An exposed β-strand beside a helix poses two chemical problems at once. The strand's backbone needs hydrogen-bond partners in the right register, while the side chains around it mix nonpolar surface with charges of both signs. Such was the site on an N-acetyltransferase from Oscillospiraceae, approached here with a nanobody. All structures and binding effects were computed from a model of the interface, and none was measured.

Target sequence: MSLLAYSDGRVVGRIDSAVIASRFDGSKKAYLDWICVLKSYRHKGVAQKLMGALRRALKEEGIDTLVGLTASNGEAQSFYKSVPNSIMRDTGIWIDIS

Starting nanobody, numbered sequentially rather than by an antibody scheme: QVQLVESGGGLVQAGGSLRLSCAASGSISNIYYMGWYRQAPGKQRELVAVIDRRGKTLYADSVEGRSTISSDNAKNTVYLQLSSLKPEDTAVYYCNAGVNLGTDIEILRLYWGQGTQVTVSS

This is the structural model for those sequences.
């Protein structure tokens, strides 16, 4: 599921997620792939609006879980802490398959 | 909630023409734009043309003068007429739609078709 934020006649931000069905029980979760906002439009609530719209669209499709790996920087951490019902639970790992 | 079905792809000789069609169905009342992208093997997906509900069009430089996008709003269908086709136009052509979610800023949800193959032989 991909959403664009559009302002002043152009794209100013985007959010992308992948919906994956469990091979075990068929339950669906969304996985956050990418979120970005044009530098000149940062700190204007664009990322929050994109996240809110994604959460609403997922809810309408009966998907109740969104999972993402968060960047460690303070701005990213503050953003994710501001998302309603967010919980920092598990540690992510990166495995290079080479 | 929106389904896009492409048709009109196929094999054509260089210098020939094709007309691609994309029919939209489902929750289509809030479609903001429709358009076409293409992807050749080993390359990134690229814009070809888009048209909005008011009929405003945008074309990629690579197809300008050789392509026409048009719409039939009564059928929720867009067409891409390709002419003077070259072997480098060989790609899978994808229909795309942006649907307005009705927020306090314009947020578009993107939908994609499965693609239609266009092959231009020399």
């Amino acid at each position: 599921m991909s959403l664009l934020a559009y302002s002043d006649g152009r794209v100013v931000g985007r959010i992308d997620s992948a919906v994956i069905a469990s091979r075990f029980d068929g339950s669906k979760k969304a996985y956050l792939d990418w979120i970005c906002v044009l530098k000149s439009y940062r700190h204007k609530g664009v990322a929050q609006k994109l996240m809110g719209a994604l959460r609403r669209a997922l809810k309408e499709e009966g998907i109740d879980t969104l999972v993402g790996l968060t960047a460690s920087n303070g701005e990213a951490q503050s953003f994710y802490k501001s998302v309603p019902n967010s919980i920092m639970r598990d540690t992510g790992i990166w495995i290079d398959i080479s | 909630q929106v389904q896009l079905v492409e048709s009109g792809g196929g094999l054509v000789q260089a210098g020939g023409s094709l007309r691609l069609s994309c029919a939209a169905s489902g929750s289509i009342s809030n479609i903001y734009y429709m358009g076409w992208y293409r992807q050749a093997p080993g390359k990134q997906r690229e814009l070809v043309a888009v048209i909005d509900r008011r009929g405003k069009t945008l074309y990629a430089d690579s197809v300008e003068g050789r392509s026409t996008i048009s719409s039939d709003n009564a059928k929720n269908t867009v067409y891409l007429q390709l002419s003077s086709l070259k072997p480098e136009d060989t790609a899978v052509y994808y229909c795309n739609a942006g649907v307005n979610l009705g927020t306090d800023i314009e947020i578009l949800r993107l939908y994609w078709g499965q693609g239609t193959q266009v092959t231009v032989s020399s």

The nanobody's CDR3 loop initially ran along the target's first strand, with E106, L108 and L110 pairing backbone to backbone with target Y6, L4 and S2. Between them, I107 and R109 reached toward the helix. Every change below was made in the nanobody, on the running best, which began as this starting design.

After I107R and L110R, the binder showed a large loss in predicted affinity. I107 had sat among target L3, A5, L50 and A53, and L110 against target S2 and L4. No reliable pose emerged, plausibly because arginine is long and charged for the nonpolar pocket at 107.

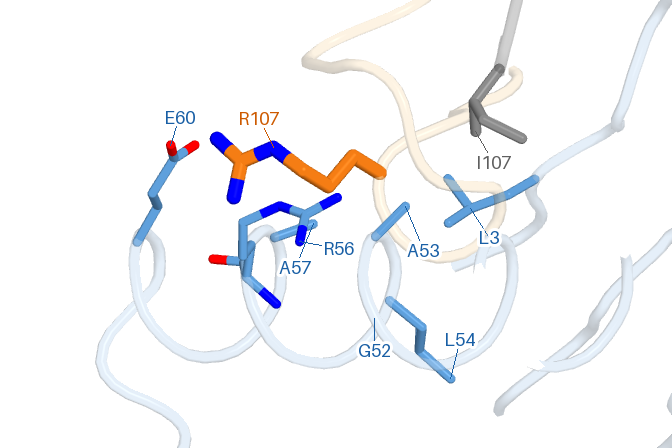
I107R, overlaid on the earlier pose near target L3, A53 and A57, with the old side chain gray, the new one orange and target residues blue. Here and below, any dashes link polar atoms that lie close in one sampled model; the discussion ignores those that don't recur across predictions.

Between the I105H, R109H variant and the running best, the computed advantage went heavily to the running best. I105 had lacked a steady contact, whereas R109 lay across target M1 and L3 and formed a salt bridge with E61. Histidine, shorter and mostly neutral, would replace that bridge poorly, though the complex was too uncertain to confirm this.

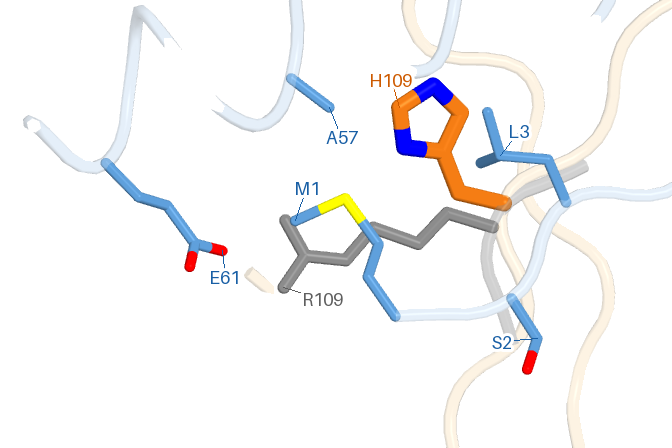
R109H beside target M1, L3 and E61.

Predicted binding after D104Q and L110Y was far weaker. D104 had only grazed target K49. Lost charge attraction there, or a bulky ring beside target S2 and L4, could have been responsible, but the variant had no dependable placement.

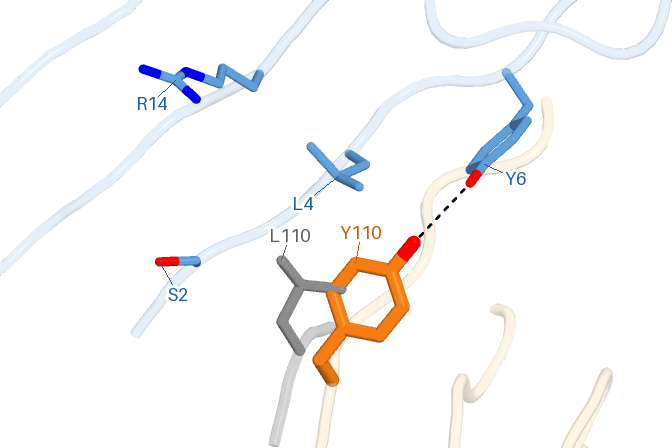
L110Y near target S2, L4 and R14.

With L101K and I107E, expected affinity fell steeply. Both original side chains had touched target L3, and both replacements were charged. The binding mode became uncertain, consistent with the cost of stripping water from charges on a nonpolar surface.

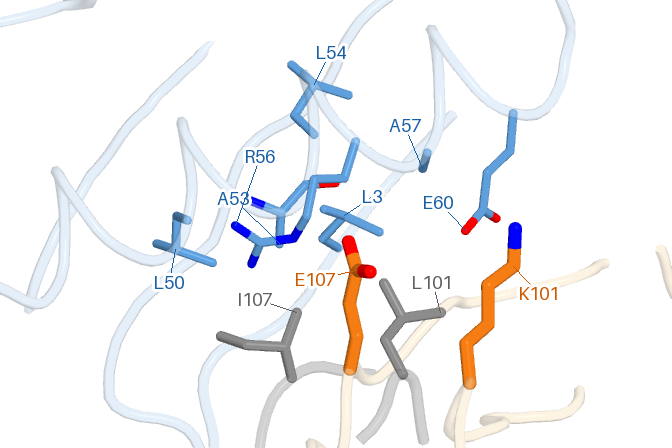
I107E and L101K, overlaid on the earlier pose near target L3, L50 and A53.

The running best held a wide predicted advantage over L108P with R109Y. Proline has no amide hydrogen to offer where L108 had paired with target L4, and tyrosine cannot form a salt bridge with target E61. Either could explain why no credible complex remained.

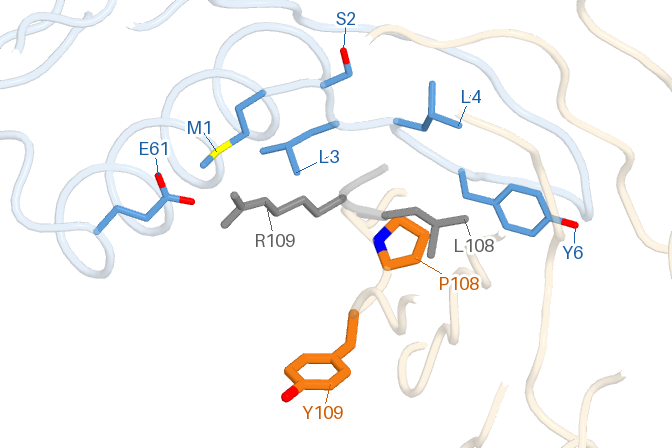
L108P and R109Y along target L3, L4 and E61.

Modelled binding after Y32H and R109P was much weaker. Y32, in CDR1, had rested on target Y6. Proline at 109 removed the charge and constrained the backbone amid the paired strand, a likely reason for the unresolved pose, although the smaller ring at 32 may have contributed.

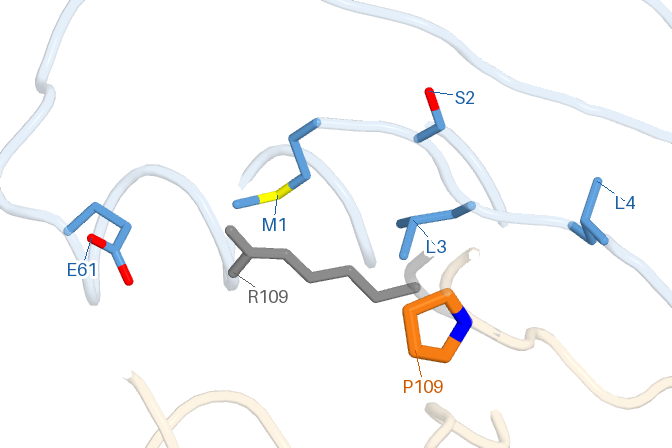
R109P near target M1, L3 and E61.

After I105Q and E106L, the binder gained predicted affinity, and this variant became the running best. Where isoleucine had found no steady partner, Q105 lay against target A5 and K49 and hydrogen-bonded to S7 and the backbone of Y6. L106 kept glutamate's backbone pairing and packing with target Y6, and the nanobody's Q1 gained a hydrogen bond to target E61. The new contacts suggested a role for 105, though neither change was tested alone.

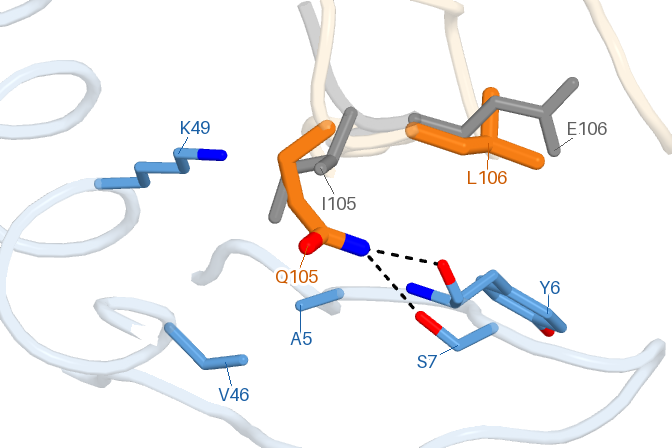
E106L and I105Q beside target A5, Y6, S7 and K49.

Set against L106Y with R109F, the new running best was strongly favored in the prediction. Rings replaced both the leucine on target Y6 and the arginine bridging to target E61. Added bulk and lost charge were both suspects, with no trustworthy pose to separate them.

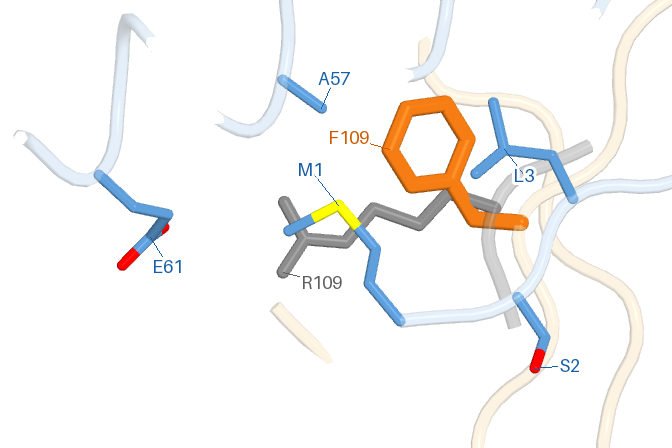
R109F near target M1, L3 and E61.

Computed binding after Y33F and L108M was far weaker. Y33 had brushed target L4 and Y6, while L108 paired with L4 and leaned on Y6. These modest changes removed a hydroxyl and a branch, and the contacts did not explain why the pose became uncertain.

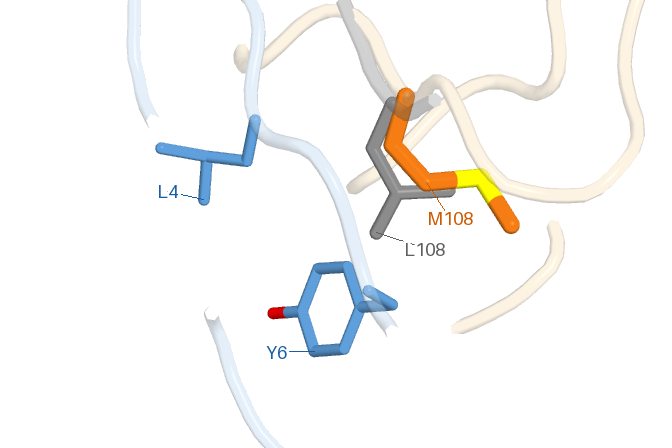
L108M beside target L4 and Y6.

D104L and L106R brought a loss in predicted affinity. In the running best, D104 formed a salt bridge with target K49; leucine instead touched target A53 and R56. R106 preserved the contacts with target Y6, but Q105 lost its hold on target A5 and the Y6 backbone, and Q1 its bond to target E61. The added nonpolar contact apparently did not repay these losses.

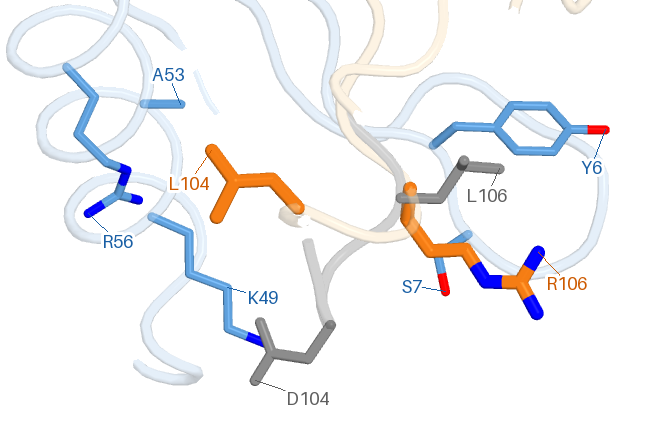
L106R and D104L near target Y6, K49, A53 and R56.

The comparison with I107M and L110F went decisively to the running best in the model. Both changes stayed nonpolar, yet no convincing complex formed. Methionine may have fitted the hollow between target L3, A5, L50 and A53 less well than isoleucine, or phenylalanine may have crowded target S2 and L4.

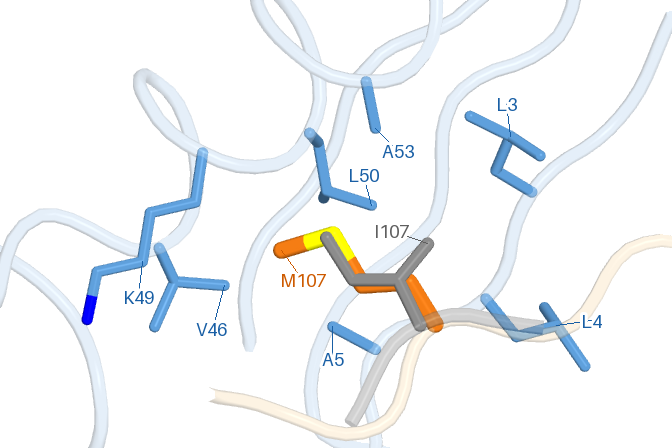
I107M among target L3, A5, L50 and A53.

Predicted binding after Q105L and L110Q was stronger, and both changes were carried forward. L105 gave up glutamine's hydrogen bonds but added target V46 to its packing against A5 and K49, suggesting that nonpolar contact could serve well here. Q110 retained leucine's contacts with target S2 and L4, including the backbone bond, so that position did not require a purely hydrocarbon side chain. The bond from Q1 to target E61 disappeared.

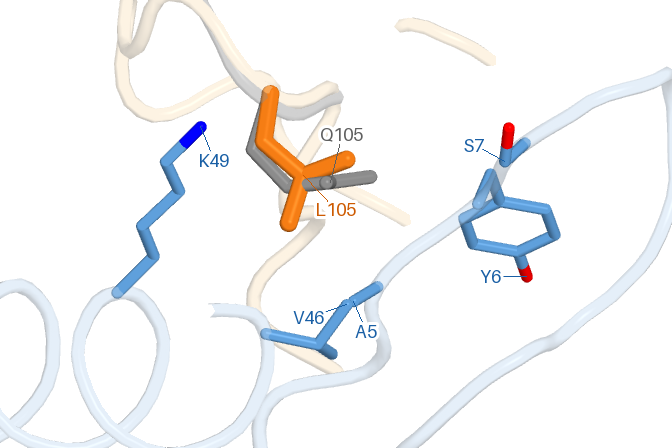
Q105L near target A5, V46 and K49.

After D104W and L106D, expected affinity dropped sharply. D104 had no steady partner in the running best, while L106 lay on target Y6. Glutamate had been tolerated at 106, so charge alone was a poor explanation for the uncertain pose. Aspartate's short reach and low strand propensity, or tryptophan's bulk, may have mattered.

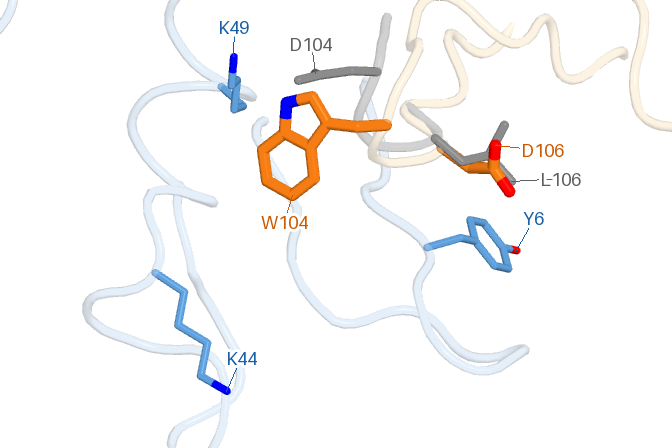
L106D and D104W near target Y6, K44 and K49.

R54Y with R109L left the predicted advantage with the running best. Position 54, in CDR2, had no lasting target contact either way. L109 still covered target M1 and L3 but lost the salt bridge to E61, the likeliest cost. The nanobody's L101 also left target L3, and new hydrogen bonds from L101 to target R56 and from Q1 to target E61 evidently did not compensate.

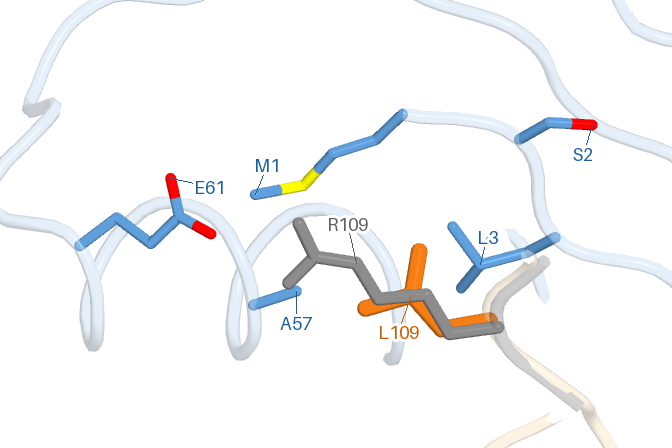
R109L beside target M1, L3 and E61.

Modelled binding after Y33R and L101Y was stronger, making this the running best. Leucine at 101 had touched only target L3. Tyrosine also spread over target A53, R56, A57 and E60, with a hydrogen bond to E60 and another, involving backbone, to R56. A ring with a polar tip seemed well matched to a nonpolar patch edged by charges. R33 may have shared the credit, keeping a hydrogen bond to target Y6 and adding packing there. Meanwhile D104 settled against target K49, and L105 lost target A5.

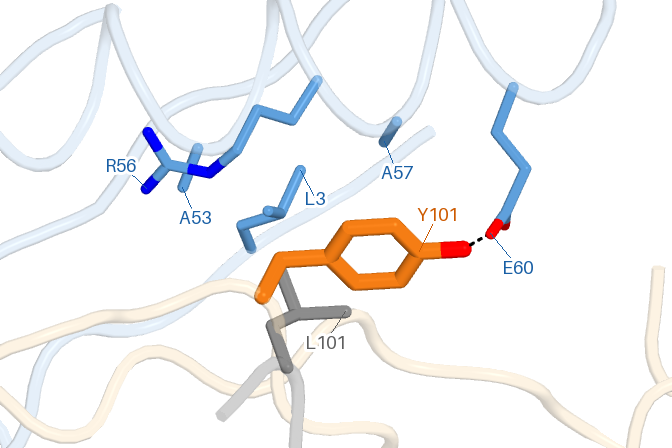
L101Y against target L3, A53, R56, A57 and E60.

G102A and L108Y produced a large loss in computed affinity, with no well-defined complex. G102 had lain just within reach of target R56. Alanine may have restricted the loop, or tyrosine may have been too large for leucine's place beside target L4 and Y6.

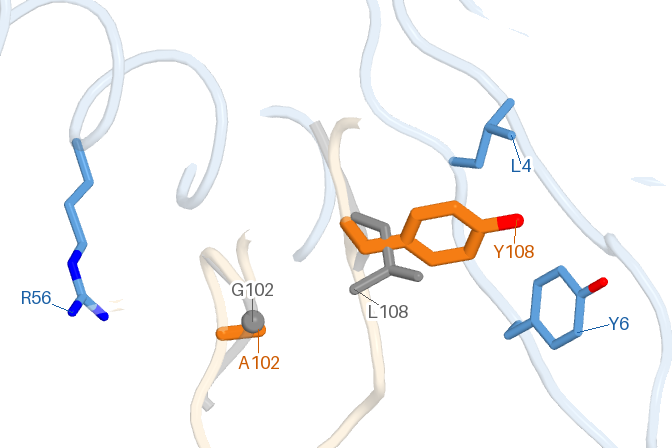
L108Y and G102A near target L4, Y6 and R56.

Against L105I with I107T, the running best was predicted to bind far better. Isoleucine moved the branch point of the side chain touching target V46 and K49, and threonine put a smaller, polar group into the pocket by target L3 and L50. The pose was unreliable, and since isoleucine had worked at 105 initially, threonine was the stronger suspect.

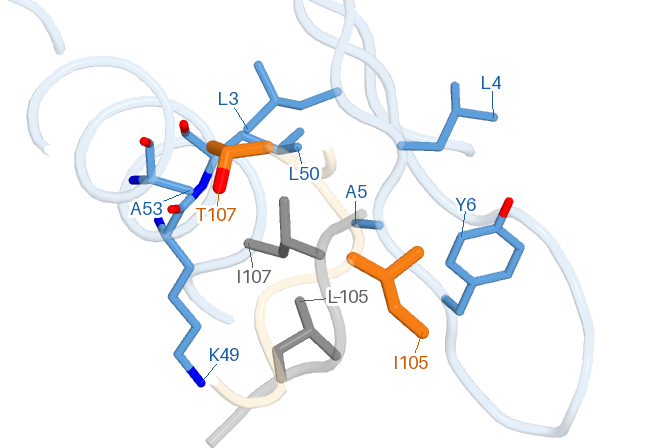
I107T and L105I, overlaid on the earlier pose near target L3, A5, K49 and L50.

Expected binding after G102Y and L108F was much weaker. Rings replaced the flexible glycine near target R56 and the leucine on target Y6, and the model could not place the binder securely. As before, loop strain and poor fit at 108 could not be told apart.

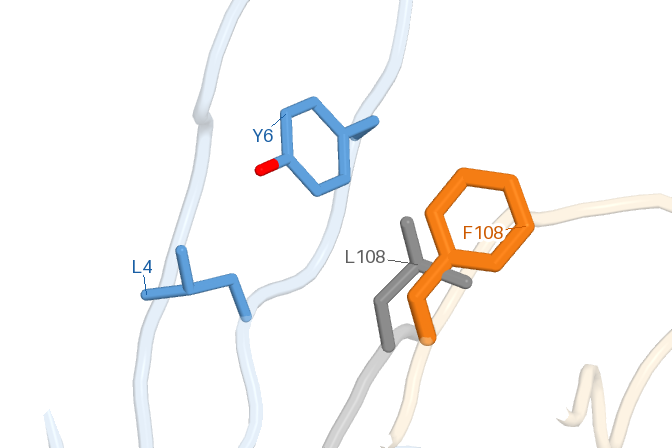
L108F beside target L4 and Y6.

After Y101L and Q110E, predicted affinity fell far below that of the running best, although a pose persisted. L101 kept only target L3, surrendering the helix contacts. E110 retained its backbone bond to target S2 and gained a salt bridge with R14, but lost packing on S2 and approached the like-charged D16. R33 stopped packing on target Y6, and D104 lost its packing and salt bridge with target K49, while L105 regained target A5. Both the smaller footprint and the repulsion probably contributed.

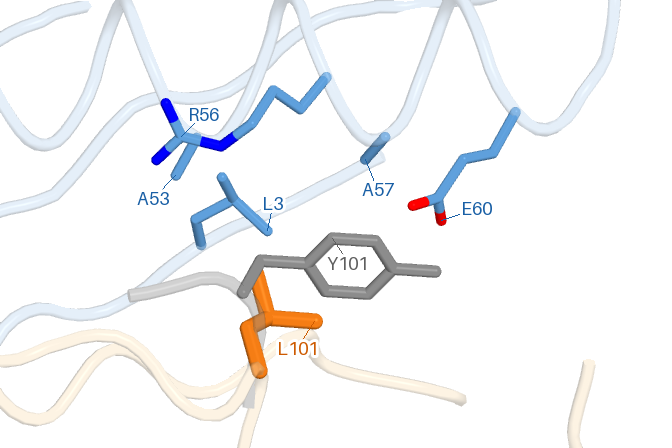
Y101L near target L3, A53, R56 and E60.

The best design overall therefore carried Y33R, L101Y, I105L, E106L and L110Q. It had a confidently modelled interface and was predicted to bind far better than the start.

Final sequence: QVQLVESGGGLVQAGGSLRLSCAASGSISNIYRMGWYRQAPGKQRELVAVIDRRGKTLYADSVEGRSTISSDNAKNTVYLQLSSLKPEDTAVYYCNAGVNYGTDLLILRQYWGQGTQVTVSS

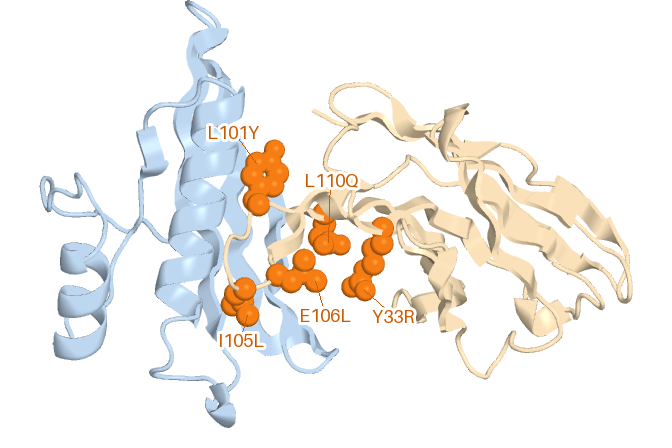
The final complex, with the target pale blue, the nanobody pale orange and side chains that differ from the start as orange spheres.

For this target, the predictions favored an extended CDR3 whose positions 106, 108 and 110 paired with the backbone of target Y6, L4 and S2. On that scaffold they favored isoleucine at 107 in the nonpolar pocket, leucine at 108, and arginine at 109 to cover target M1 and L3 and reach E61. Around this core, the preferred residues were tyrosine at 101 across the helix, aspartate at 104 near target K49, leucine at 105 against target V46, leucine at 106 and arginine at 33 on target Y6, and neutral glutamine at 110. They disfavored proline in the paired strand, charged or polar groups at 107, rings at 106 or 108 through 110, an acid beside target D16, and replacing G102. Because changes always came in pairs, these preferences were inferences, best supported where several variants agreed, as at 107, 108 and 109.